Biochemist: The target is a HemN C-terminal domain-containing protein from Oscillospiraceae.

Target sequence: MSLTMLEEKTCSVFDIINSYNGITIEELIDNLNSKYADSFFFNAHVTLDDLIETNVLIGRLKIDNGCIFITERGKQYLNTLK

Starting nanobody, numbered sequentially rather than by an antibody scheme: EVQLVESGGGLVQAGGSLRLSCAASGFTISKYSMYWYRQAPGKEREWVAAISDGGITAYADSVKGRFTISRDNSKNTVYLQMNSLKPEDTAVYYCNVLIRPGPYRYATYWGQGTQVTVSS

A model of the two together, with the target as the first chain:
């Protein structure tokens, strides 16, 4: 039990995305705000935008037609964090 | 108008090589990560490779060691060098960019694709 803060944030975001077959950024933000205090996601040096873009870069997420999808590579990574 | 135009696809025998090009217009690639995806018949489009604005590369496990993504910002072009090609590499290959017009705003653009067919 020693996830970094970045890993905890990533796990939270990926869990939400994984529960949808495509989620808009607005829906993702709404889900995060209902579950977490703003300080968990919005006061850090790693923004939600940064987290999404980094994970798109390395193939864990995909954005298409305004929706964010978790890929099989992303699901495999999520499983290593649980 | 953002446009991405892929070229360099074709028919090649297993073990062969191809070099794909993606010519971009309507934006400068220097500020963005650029991506290659592919779609085989009957399958979902899958991520193949990416290169960040700073030149950091990432690859799908299935292509690591065989494919190399590169960029030439002066030509506004991204390349995918594909070596040791296998029949399972047969797909339409797409160039892609993610542009951020503002916070929490994402615009994705795709090229028309270029067909790669690897015969056994």
């Amino acid at each position: 039990m020693s996830l970094t803060m970045l890993e905890e944030k990533t796990c939270s975001v990926f869990d939400i995305i994984n529960s949808y077959n495509g989620i808009t950024i607005e829906e993702l933000i709404d889900n995060l705000n209902s579950k977490y205090a703003d300080s968990f996601f919005f006061n850090a040096h790693v923004t939600l935008d940064d987290l999404i873009e980094t994970n798109v870069l390395i193939g864990r997420l995909k954005i298409d037609n305004g929706c964010i999808f978790i890929t099989e590579r992303g699901k495999q990574y999520l499983n290593t964090l649980k | 108008e953002v446009q991405l135009v892929e070229s360099g696809g074709g028919l090649v025998q297993a073990g062969g090589s191809l070099r794909l090009s993606c010519a971009a217009s309507g934006f400068t690639i220097s500020k963005y990560s650029m991506y290659w995806y592919r779609q085989a018949p009957g399958k979902e489009r899958e991520w193949v490779a990416a290169i960040s604005d700073g030149g950091i590369t990432a690859y799908a496990d299935s292509v690591k060691g065989r494919f190399t993504i590169s960029r030439d910002n002066s030509k506004n072009t991204v390349y995918l060098q594909m070596n040791s090609l296998k029949p399972e590499d047969t797909a339409v290959y797409y160039c892609n960019v993610l542009i951020r017009p503002g916070p929490y705003r994402y615009a994705t653009y795709w090229g028309q694709g270029t067909q790669v067919t690897v015969s056994s």

Structural biologist: Every structure and binding change here is a computed prediction, not a measurement.

Biochemist: Weaker or stronger: the binder with R100→K and Y106→F, both in CDR3?

Structural biologist: Stronger, by prediction, so this becomes the parent sequence. R100 forms salt bridges with the target's D49 and E53; lysine lies against both but bridges only D49. Phenylalanine at 106 gives up a hydrogen bond to D49 and contact with I25, keeps I52 and I63, and packs against D49 and E53. A plain ring may suit these isoleucines, but this round cannot separate the substitutions.

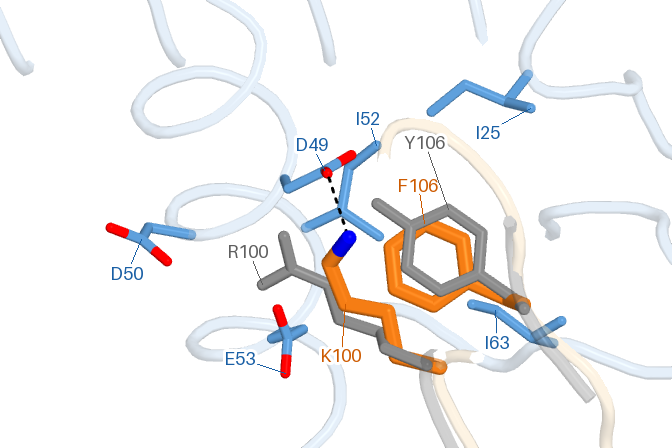
R100→K and Y106→F near target D49, I52, E53 and I63, with old side chains gray, new ones orange and target residues blue. The close-ups each come from a single predicted structure, whose polar contacts are dashed; a bond that most other predictions lack is treated as absent in the text.

Biochemist: Does Y35→V in CDR1, with L98→K in CDR3, improve binding, or is it a liability?

Structural biologist: It's a major predicted liability, with no reliable docking. Y35 covers the target's V56 and L57, and L98 meets V56 and I63. Valine probably falls short, while lysine brings charge to a hydrophobic patch. Either could be responsible.

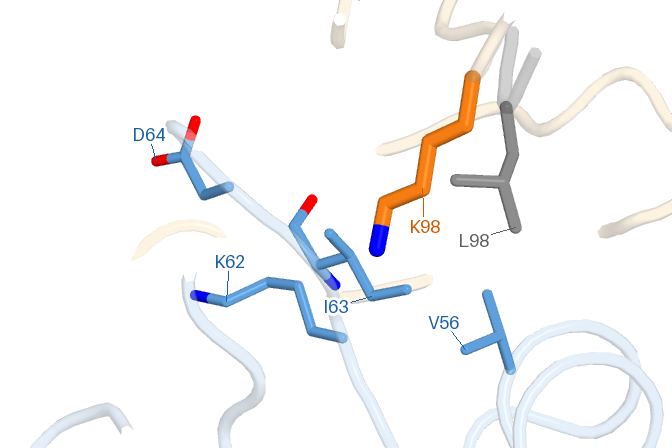
L98→K overlaid on the parent's pose, near target V56, K62 and I63.

Biochemist: Judge the variant with Y35→R and, in CDR2, Y59→I: does binding drop?

Structural biologist: Yes, predicted binding drops sharply, and the pose becomes uncertain. Y59 only grazes the target's R73, so I suspect position 35, where a charged arginine replaces the ring against V56 and L57.

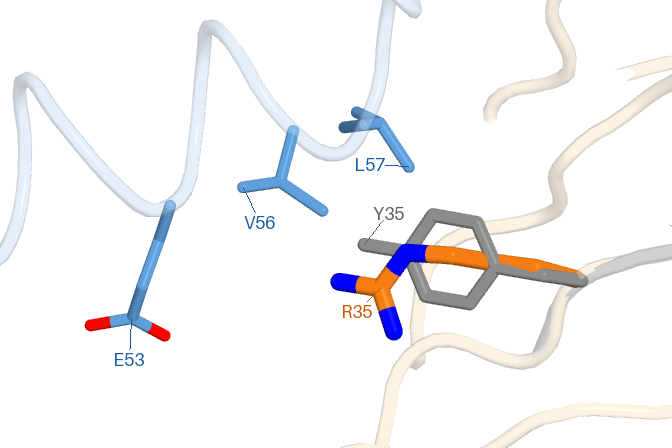
Y35→R overlaid on the parent's pose, near target E53, V56 and L57.

Biochemist: Do P103→S and A107→S in CDR3 weaken binding?

Structural biologist: Yes, considerably, in the model. Position 103 brushes the target's D49 either way, 107 has no lasting contact, and K100 even gains a salt bridge to E53. The contacts don't explain the loss.

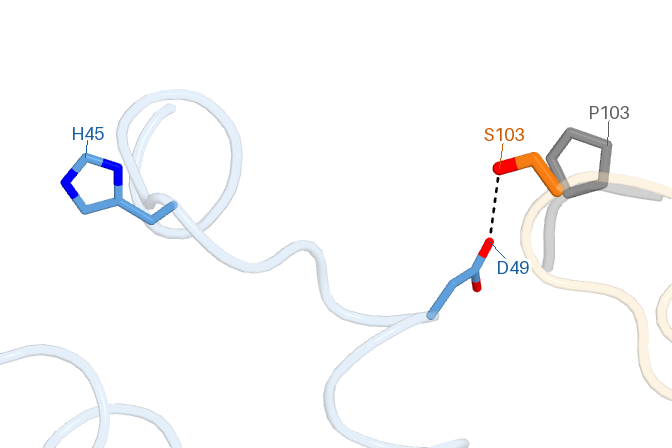
P103→S near target H45 and D49.

Biochemist: Summarise the binding consequence of P103→L alone.

Structural biologist: Essentially unaltered predicted binding, so the parent sequence stays. Leucine skims the target's D49 as proline does, and the binder's Y104 loses contact with L48. Proline itself seems dispensable.

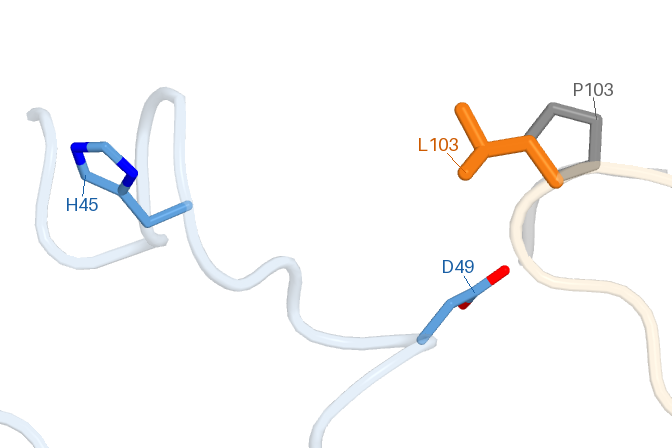
P103→L near target H45 and D49.

Biochemist: Does T108→L in CDR3 give better affinity than the parent sequence has?

Structural biologist: No, far poorer predicted affinity, with no convincing pose. Threonine rests on the target's I63. Leucine is more hydrophobic but also bigger, and may not fit.

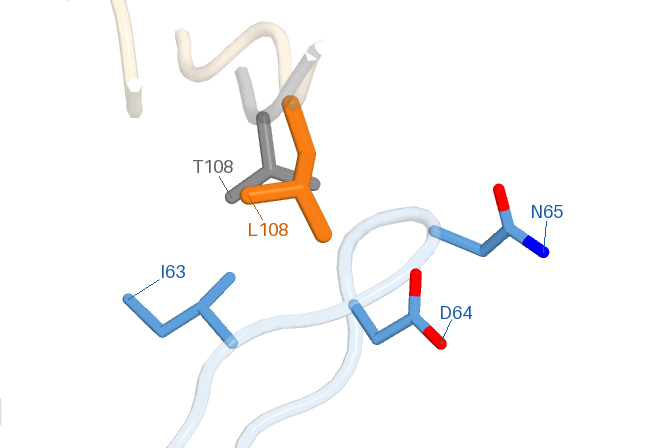
T108→L overlaid on the parent's pose, near target I63, D64 and N65.

Biochemist: Weaker or stronger: the binder with Y59→E and T108→Y?

Structural biologist: Much weaker in the prediction, and the binder finds no settled position. Y59 has little contact with the target's R73 to lose. Crowding at 108 against I63 would fit the leucine result, though the glutamate may contribute.

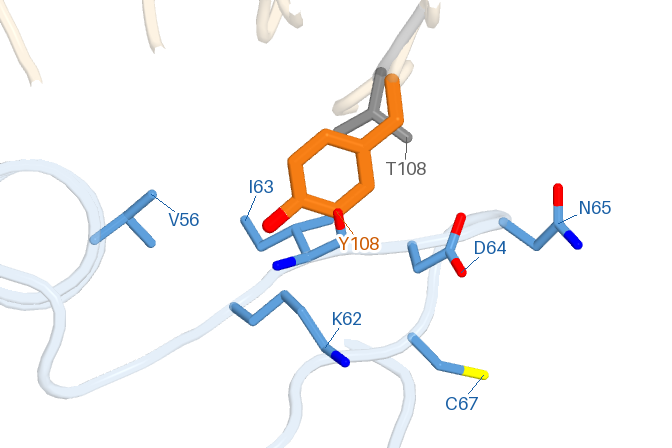
T108→Y overlaid on the parent's pose, near target K62, I63, D64 and N65.

Biochemist: Does S52→M in CDR2, with Y104→F in CDR3, improve binding, or is it a liability?

Structural biologist: It's a severe predicted liability, leaving no trustworthy pose. S52 sits against the target's L57, where methionine may be too long. Y104 contacts I25, I29, L48 and D49, with a backbone hydrogen bond to D49, and phenylalanine removes its polar tip. The two effects can't be separated.

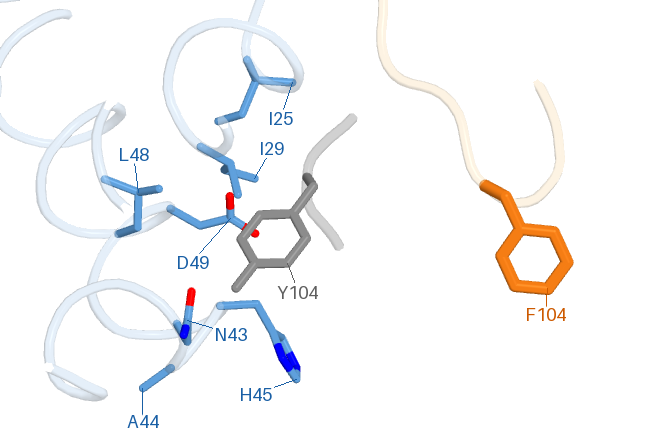
Y104→F overlaid on the parent's pose, near target I25, I29, L48 and D49.

Biochemist: Judge the F106→E variant: does binding drop?

Structural biologist: Yes, computed binding falls steeply, and docking becomes unreliable. The ring lies against the target's I52, I63, D49 and E53. Glutamate likely sacrifices the hydrophobic packing while repelling both acids.

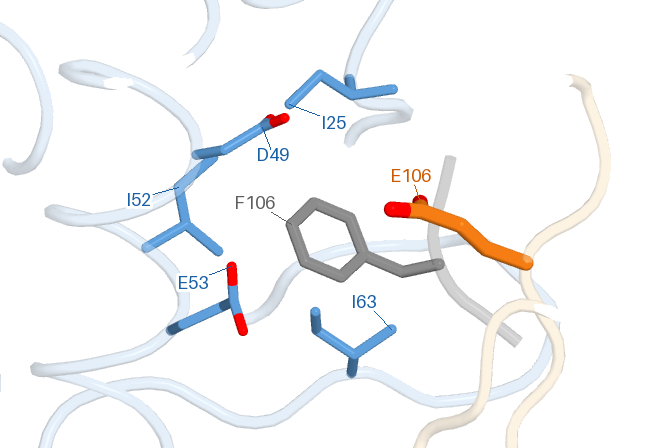
F106→E overlaid on the parent's pose, near target D49, I52, E53 and I63.

Biochemist: Does Y104→H weaken binding?

Structural biologist: No, it strengthens predicted binding and joins the parent sequence. Histidine keeps the target's I25 and I29 and the backbone hydrogen bond to D49. It packs less against L48 and D49 but adds another hydrogen bond to D49. A compact polar ring seems to suit this boundary between hydrophobic and acidic residues.

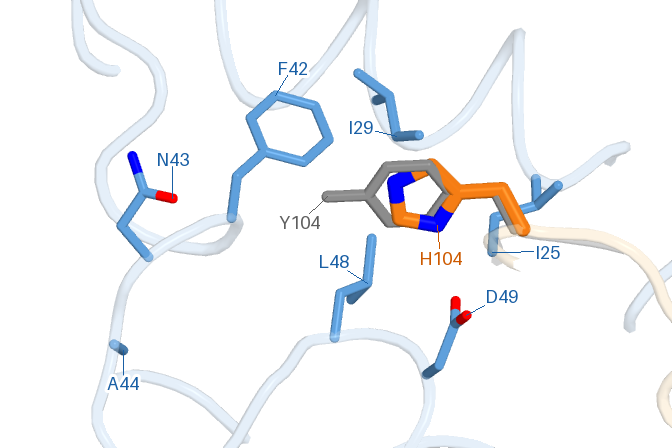
Y104→H near target I25, I29, L48 and D49.

Biochemist: Summarise the binding consequence of R105→I with T108→G, both in CDR3.

Structural biologist: Reduced binding is predicted, so neither is kept. Position 105 has no stable target contact with either residue, while glycine at 108 loses the target's I63. That loss is the likelier cause, even though H104 picks up packing against D49.

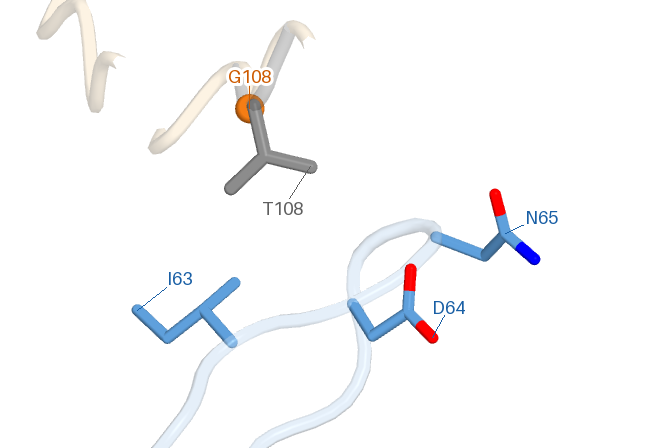
T108→G near target I63, D64 and N65.

Biochemist: Does the reversion F106→Y give better affinity than the parent sequence has?

Structural biologist: No, poorer predicted affinity. Tyrosine hydrogen-bonds to the target's D49 and E53, K100 gains a salt bridge to E53, and T108 bonds to the backbone of N65. But the ring no longer packs against I25, I52 or D49, and L98 loses V56. Hydrophobic fit apparently matters more here than extra polar bonds.

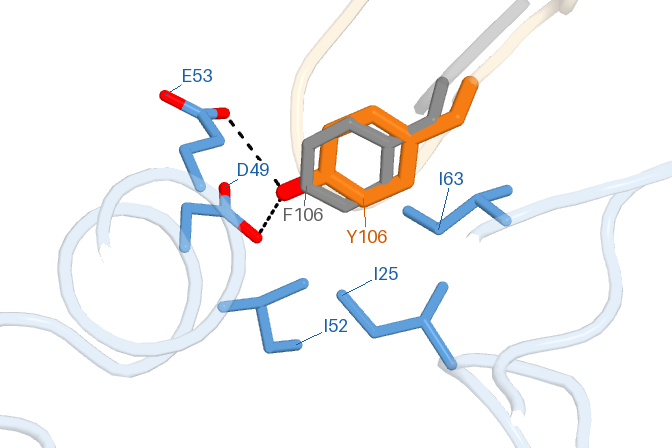
F106→Y near target I25, D49, I52, E53 and I63.

Biochemist: Weaker or stronger: the binder with S52→A and Y59→I?

Structural biologist: Neither, by prediction, and the parent sequence stands. Alanine meets the target's L57 as serine does, and isoleucine drops the marginal R73 contact. W47 and T108 gain hydrogen bonds to the target's backbone, while L98 loses V56. Since Y59→I is tolerated here, Y35→R looks more like the cause of the earlier loss.

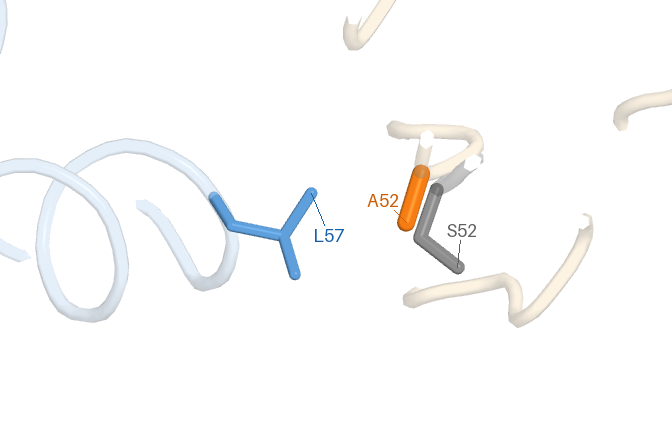
S52→A beside target L57.

Biochemist: Does P103→R with F106→Y improve binding, or is it a liability?

Structural biologist: It's a liability in the model. Arginine hardly reaches the target's D49. Tyrosine again trades packing on I25 and I52 for hydrogen bonds to D49 and E53, which probably accounts for the decline.

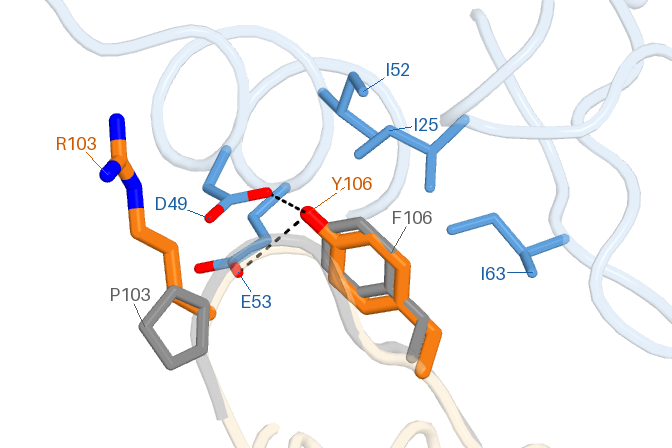
P103→R and F106→Y near target I25, D49, I52 and E53.

Biochemist: Judge the A50→Y variant, in CDR2: does binding drop?

Structural biologist: Yes, predicted binding drops heavily, with no dependable pose. Alanine already touches the target's L57, presumably leaving no space for a ring.

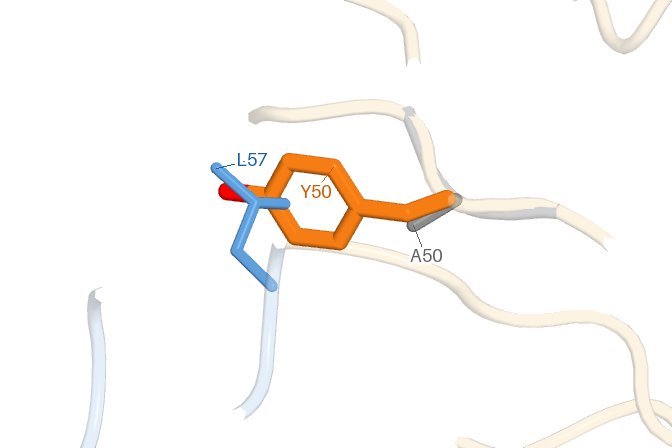
A50→Y overlaid on the parent's pose, beside target L57.

Biochemist: Does A58→Y, also in CDR2, weaken binding?

Structural biologist: No, the model has it strengthening binding, so it enters the parent sequence. Alanine touches only the target's I58, whereas tyrosine spans L57 and I58, apparently having room to cover more hydrophobic surface. In the framework, R45 gains a backbone hydrogen bond to the target's K62, and W110 now packs against D64.

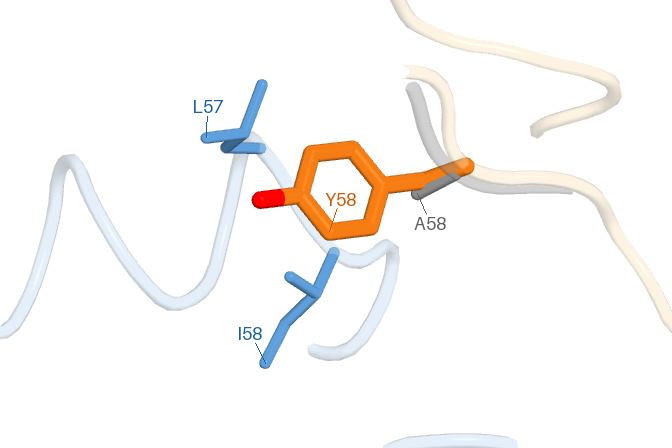
A58→Y beside target L57 and I58.

Biochemist: Summarise the binding consequence of P103→R alone.

Structural biologist: Predicted binding is about unaltered, so proline stays. Despite its positive charge, arginine only grazes the target's D49. The binder's W47 gains a hydrogen bond to the backbone of L57, with no evident benefit.

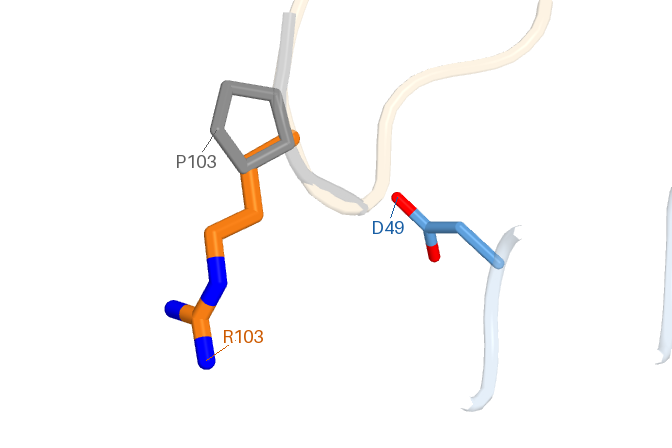
P103→R near target D49.

Biochemist: Which design comes out best overall?

Structural biologist: The one carrying A58→Y, R100→K, Y104→H and Y106→F. Its interface is confidently modelled, and its predicted binding is far better than at the start.

Final sequence: EVQLVESGGGLVQAGGSLRLSCAASGFTISKYSMYWYRQAPGKEREWVAAISDGGITYYADSVKGRFTISRDNSKNTVYLQMNSLKPEDTAVYYCNVLIKPGPHRFATYWGQGTQVTVSS

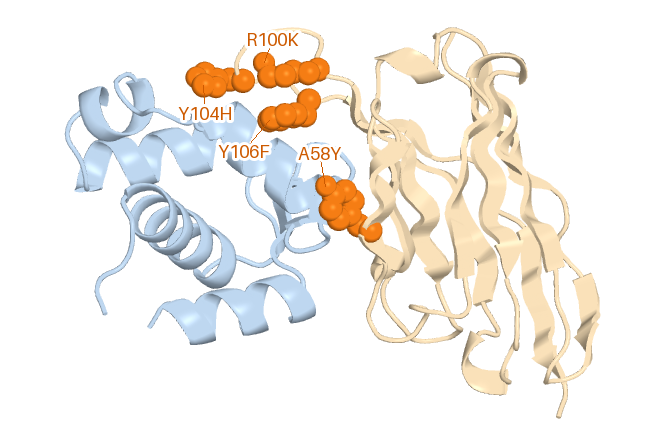
The final complex, with the target pale blue, the binder pale orange and side chains that differ from the start as orange spheres.

Biochemist: What does this target want from a binder?

Structural biologist: The predictions favor close hydrophobic coverage of its V56, L57, I58 and I63, supplied by the binder's Y35, W47, L98 and Y58. Small residues seem to suit 50 and 52, against L57, and the modestly sized threonine suits 108, against I63.

Around the target's acidic D49 and E53, they favor a positive residue at 100, histidine at 104 bonding to D49 while touching I25 and I29, and phenylalanine at 106 reaching I25, I52 and I63. The framework adds a salt bridge from D61 to the target's R73, and contacts from Y37 and R45 to K62 and from W110 to D64, though none of these positions is varied.

They disfavor bulk at 50 or 108, acid or a hydroxyl at 106, and probably charge at 35 or 98. Position 103 offers little to gain, and an added hydrogen bond is no assurance of better predicted binding when it costs packing.